Biochemist: How does a nanobody grip a site where greasy side chains sit among lysines, arginines and acids? The target is a tyrosine-specific protein phosphatase domain-containing protein.

Target sequence: MTDPIVLPLEKVRNPRDLGGYIGYEGRKVKMRRLLRTGKISDITPHDEKFLLNYGLTKIIDLRSPLECRKMPDSQIPGVDHIDLSISTDDNTKGGKKDLAKVFAVYRKDQYAGFRMMCDRYRSHVVKEHAQNSLHKILEVLANTENGAVLYHCSEGKDRTGIVTVMILYLLGVDMETIRQDYLYSNYMLNSYRAIRDQKMKEDGENLCFRANMRILGSVSDAFLDTSLIAIEKEFGGIDNYLREKVGVTPQLRDRLRELYLED

Starting nanobody: DVQLQESGGGSVQAGGSLTLSCTASGLFLIENSYGWYRQAPGKERELIATIGVIDVTKYKDSVQGRFIITRDNTGDNTKSTVTLQMNRLKPEDTAVYYCNTRDMMDLTETWGQGTRVTVSS

Structural biologist: It has to cover the hydrocarbon while leaving the charges a partner or access to water. All structures and outcomes here come from comparing computed models, not from measurement. Numbering runs sequentially along each chain, without an antibody scheme.

Biochemist: Take the binder swaps S33->K + G52->F. S33 in CDR1 hydrogen-bonds to target D203, and G52 in CDR2 grazes target D203 and E205. What happens?

Structural biologist: Predicted binding is much weaker, with no reliable placement of the nanobody. Both swaps add bulk near D203, so crowding may outweigh any attraction between lysine and acid.

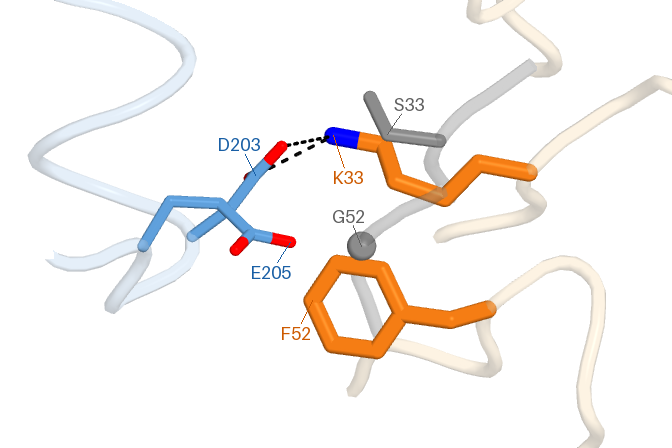
S33->K + G52->F near target D203 and E205, with old side chains gray, new ones orange and target residues blue. The close-ups each come from a single predicted structure, whose polar contacts are dashed; the text counts only contacts that most of the models share.

Biochemist: What about R102->K + D106->L in CDR3? R102 lies against the target's like-charged K199, while D106 touches target K39 and has a backbone hydrogen bond with R13.

Structural biologist: This mutant is predicted to bind far more weakly, and its contacts are uncertain. Losing an acid near basic residues could be costly, but the swaps cannot be separated.

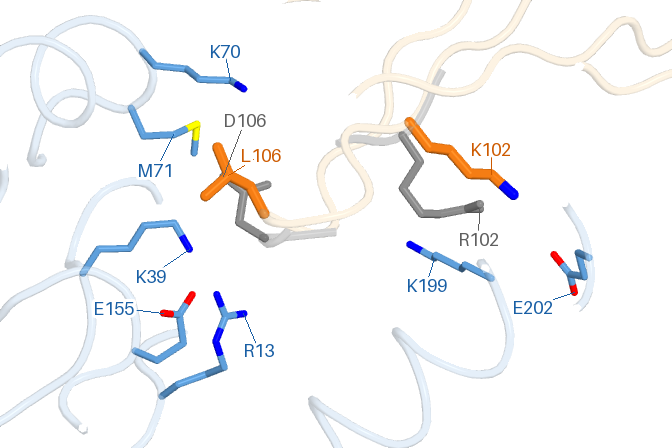
R102->K + D106->L near target R13, K39 and K199.

Biochemist: And V56->P alone? That CDR2 valine rests on target G204 and E205.

Structural biologist: Predicted binding weakens sharply, and no convincing complex emerges. Proline restricts the backbone, perhaps in a way this version of the loop cannot accommodate.

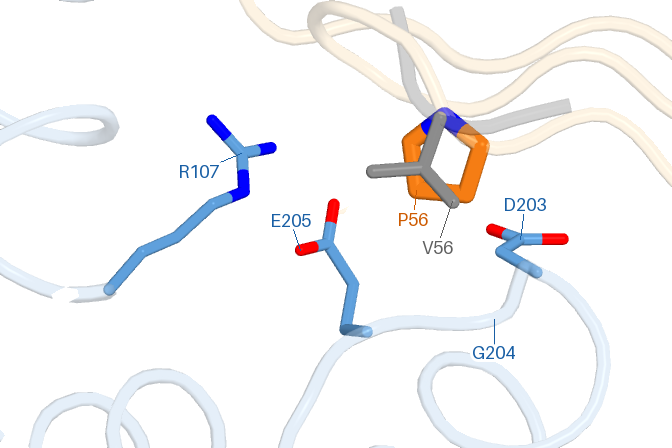
V56->P beside target G204 and E205.

Biochemist: How does L27->V + D106->G fare? L27 in CDR1 leans on target R69 and K70, and D106 meets target R13 and K39.

Structural biologist: Much weaker binding is predicted, without a dependable arrangement. Valine shortens the reach and glycine removes a charge, either of which might matter.

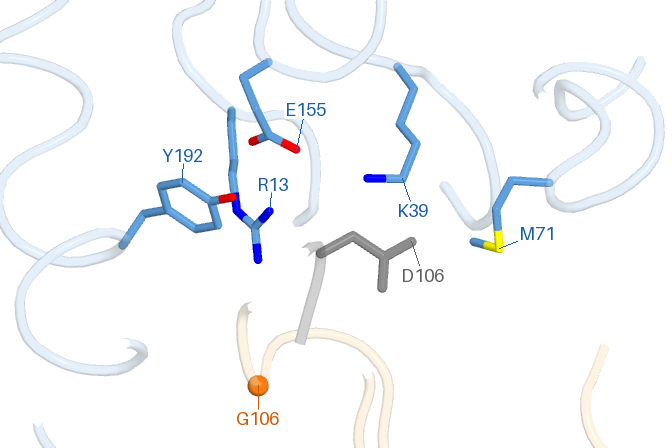
D106->G laid onto the earlier design's pose, near target R13 and K39.

Biochemist: Then L27->F + V56->D, changing the leucine against target R69 and K70 and the valine against G204 and E205?

Structural biologist: Predicted binding is far weaker, and the interface is unresolved. Aspartate might repel E205, or the ring might fit poorly where leucine sits.

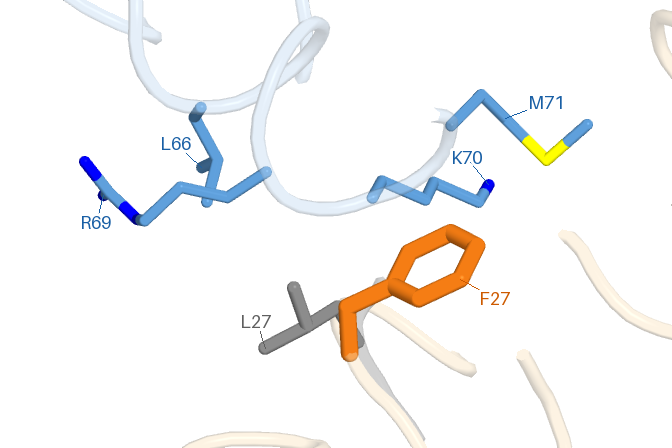
L27->F laid onto the earlier design's pose, near target R69 and K70.

Biochemist: Binder K58 in CDR2 contacts target D203. What does K58->G do?

Structural biologist: It makes predicted binding much weaker and leaves the docking uncertain. The lysine probably supplies useful packing and a positive charge beside that acid, and glycine may also loosen the backbone.

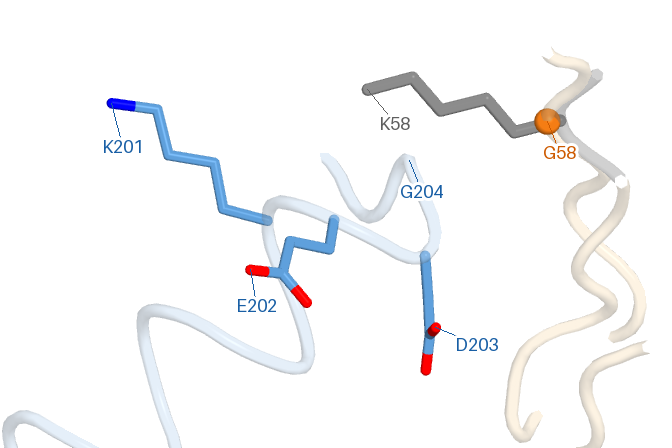
K58->G near target E202, D203 and G204.

Biochemist: What about L27->W by itself, at the contact with target R69 and K70?

Structural biologist: Binding is predicted to be far weaker, with no trustworthy contacts to inspect. Tryptophan can stack against basic side chains, but this spot may need leucine's particular size and shape.

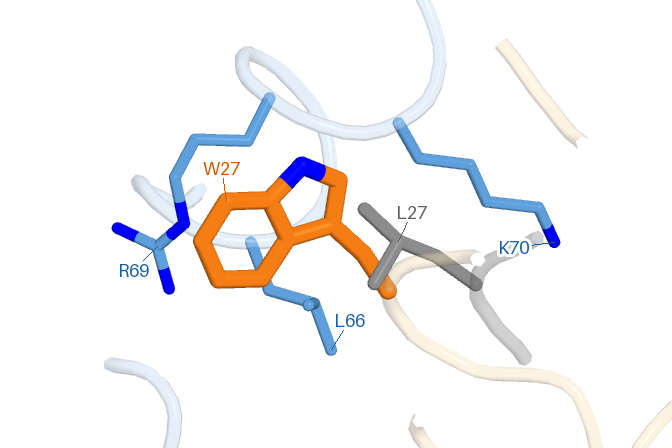
L27->W beside target L66, R69 and K70.

Biochemist: Consider I54->S + V56->P. I54 in CDR2 touches target F103, R107, E205 and F209, and V56 touches G204 and E205.

Structural biologist: Predicted binding is stronger, and this becomes the current lead. S54 hydrogen-bonds to R107 and E205, adds a backbone bond with E205 and still touches F209, while P56 keeps valine's contacts. Binder V53 also gains a backbone bond with E205, although binder L107 loses target Y192.

Since the proline alone is harmful, serine makes the difference in its presence. A small polar residue plausibly lets the stiffened loop settle against these charged neighbours.

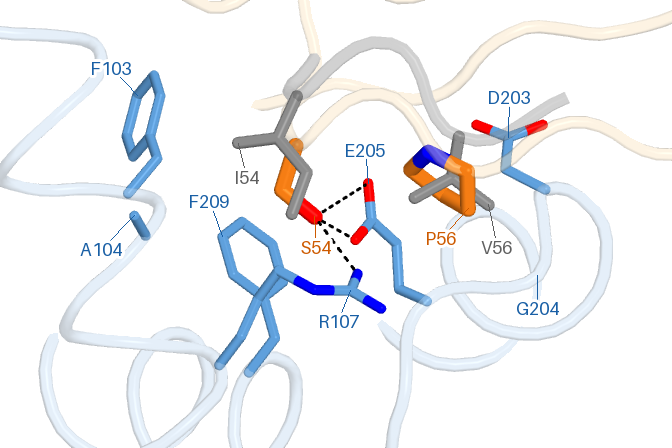
I54->S + V56->P among target R107, G204, E205 and F209.

Biochemist: From that lead, what of S54->M + M104->F? S54 bonds to target R107 and E205, and M104 in CDR3 lies on target K199 and M200.

Structural biologist: The prediction is much weaker binding, with no settled orientation. Methionine lacks serine's hydroxyl, a likely cost, though the rigid ring at 104 could contribute.

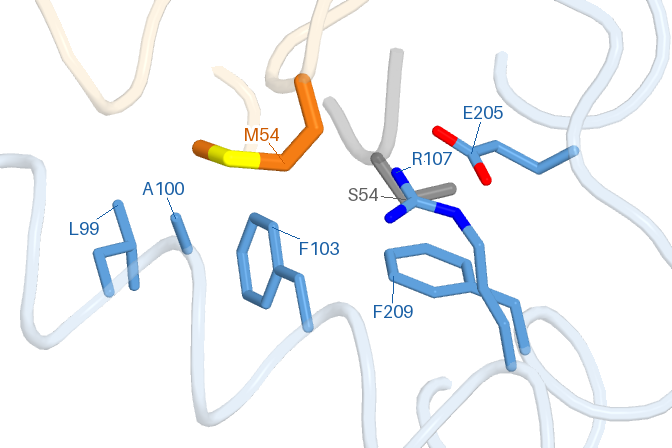
S54->M near target R107, E205 and F209.

Biochemist: And S54->L + L107->Y? Besides that serine's bonds, this involves a CDR3 leucine resting on target I195 and R196.

Structural biologist: Far weaker predicted binding, and no credible placement. Leucine cannot make serine's side-chain hydrogen bonds, and tyrosine may be too large against the target helix.

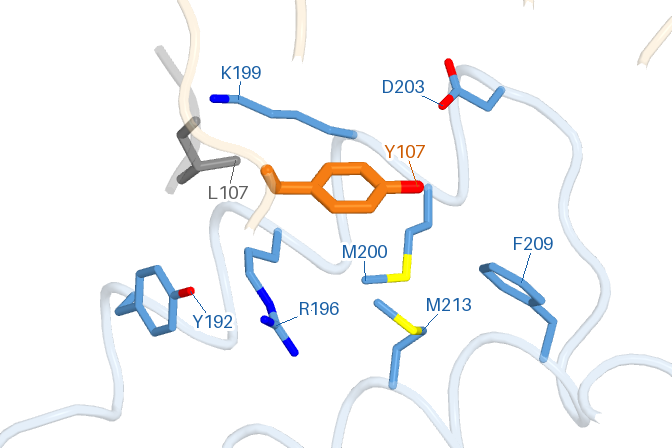
L107->Y near target Y192, R196 and K199.

Biochemist: Binder I30 in CDR1 touches target L99 and F103. Does I30->L matter?

Structural biologist: Predicted binding is essentially unchanged, so the current lead keeps isoleucine. L30 touches L99 but not F103, and binder F28 loses a contact with L99. Either isomer seems adequate on this greasy patch.

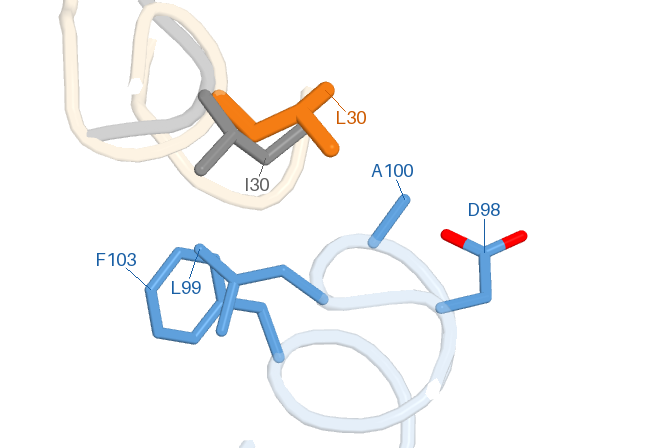
I30->L beside target L99 and F103.

Biochemist: What about S54->L + R102->D, replacing the serine bonded to target R107 and E205 and the arginine beside target K199?

Structural biologist: Predicted binding is much weaker, and the geometry is unclear. An acid should suit K199 in principle, but any benefit may be masked by losing the hydroxyl or arginine's packing.

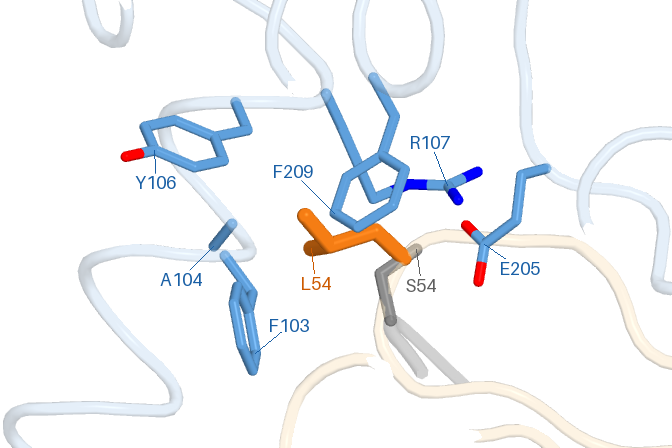
S54->L laid onto the earlier design's pose, near target R107 and E205.

Biochemist: How about G52->H + M104->D? G52 skims target D203 and E205, and M104 covers target K199 and M200.

Structural biologist: This mutant's predicted binding is far weaker, with no well-defined complex. Histidine may crowd CDR2, while aspartate gives up methionine's hydrophobic surface.

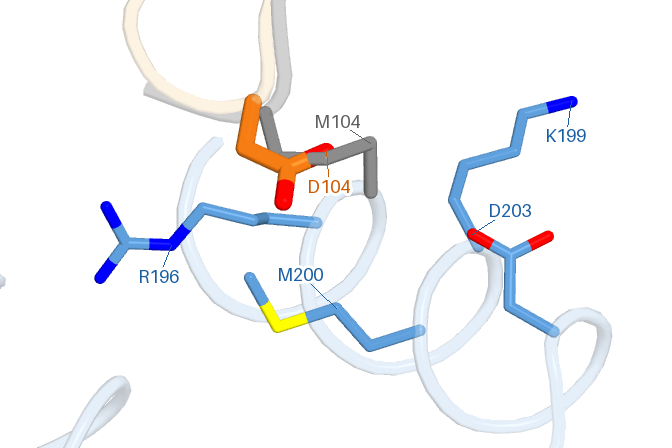
M104->D laid onto the earlier design's pose, near target K199 and M200.

Biochemist: Take E31->R in CDR1. E31 forms a salt bridge with target K70 in the starting design, but only brushes K70 and F103 in the current lead.

Structural biologist: Stronger binding is predicted, making this the current lead. R31 sits near the like-charged K70, which does not explain a gain, and binder F28 loses target L99. However, binder D106 now forms a salt bridge with K70, so removing one acid may free that lysine to pair with another.

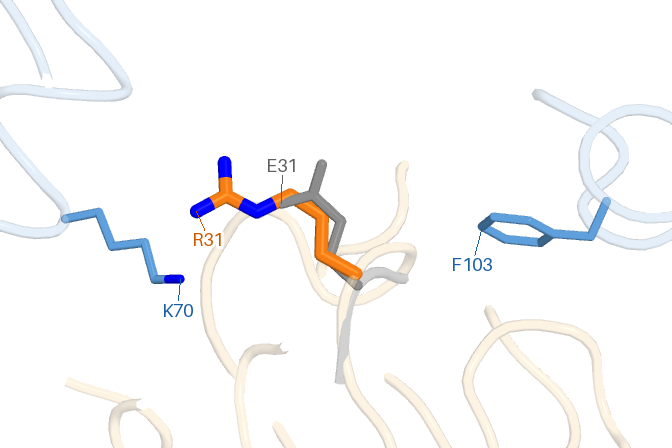
E31->R near target K70 and F103.

Biochemist: What does G52->L + V53->A do? G52 hardly reaches target D203 and E205, while V53 contacts target F103 and F209 and has a backbone bond with E205.

Structural biologist: Predicted binding becomes much weaker. L52 presses on D203 and E205, but A53 retains only F103, and binder S54 loses its backbone bond with E205. Added bulk may displace the loop, or the smaller alanine may fail to anchor it.

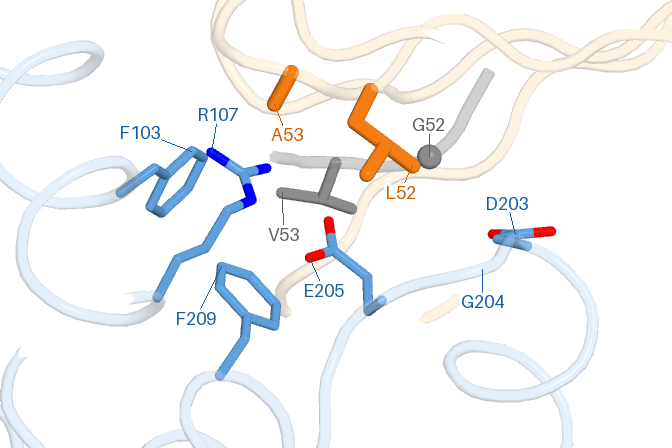
G52->L + V53->A among target F103, D203, E205 and F209.

Biochemist: And F28->N + M105->K? F28 in CDR1 lies against target L66 and K70, and M105 in CDR3 has a backbone hydrogen bond with target Y192.

Structural biologist: Far weaker binding is expected, and the new contacts cannot be assigned. Asparagine sacrifices aromatic packing, and lysine brings positive charge near target R196. Either could be responsible.

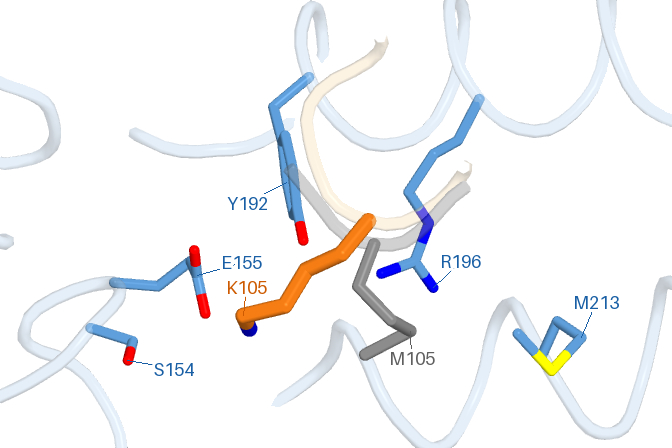
M105->K laid onto the earlier design's pose, near target Y192 and R196.

Biochemist: What about I30->L + D55->G? I30 contacts target L99 and F103, and D55 in CDR2 just grazes target E205.

Structural biologist: Predicted binding is stronger, and both swaps enter the current lead. L30 touches L99, and G55 still scarcely meets E205, so the contacts explain little. Because I30->L is neutral in the earlier lead, D55->G is the likelier cause, perhaps by easing repulsion from E205 or helping the loop turn.

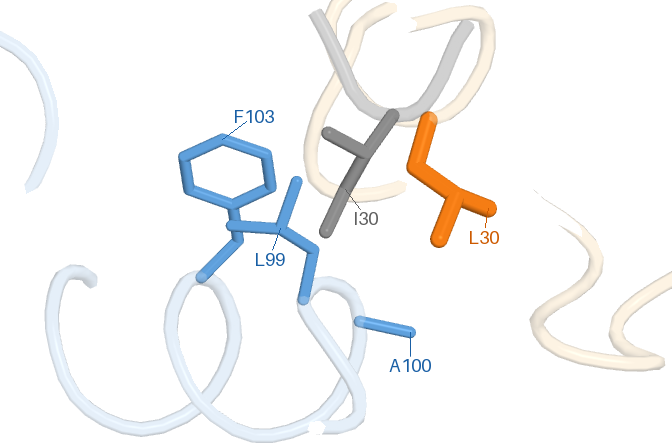
I30->L near target L99, A100 and F103.

Biochemist: Which design comes out best overall?

Structural biologist: That one, with I30->L + E31->R + I54->S + D55->G + V56->P. Its predicted binding is much stronger than the starting design's, and its interface is modelled with confidence.

Final sequence: DVQLQESGGGSVQAGGSLTLSCTASGLFLLRNSYGWYRQAPGKERELIATIGVSGPTKYKDSVQGRFIITRDNTGDNTKSTVTLQMNRLKPEDTAVYYCNTRDMMDLTETWGQGTRVTVSS

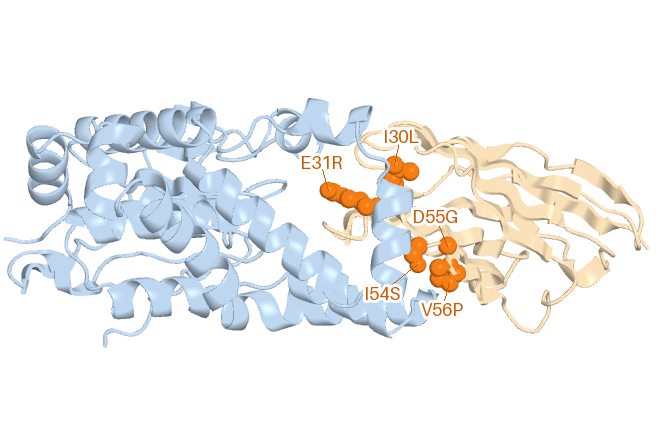
The whole final complex, with the target pale blue, the binder pale orange and side chains that differ from the start as orange spheres.

Biochemist: So what does this target want from a binder?

Structural biologist: The predictions favor a compact CDR2 against the target loop from D203 to E205. That means glycine at binder positions 52 and 55, V53 on target F103 and F209, a hydrogen-bonding serine at 54, and K58 beside target D203. Proline at 56 is favored only alongside that serine.

In CDR1, they favor L27 and F28 around target K70, leucine or isoleucine at 30 on target L99, and S33 bonded to D203. In CDR3, the acids D103 and D106 pair with K70, while M104, M105 and L107 line the target helix from Y192 to M200.

They argue against tryptophan at 27 and glycine at 58. Bulk at 52, large hydrophobic residues at 54 and charges replacing the CDR3 methionines also look unfavorable, though that evidence comes only from paired swaps.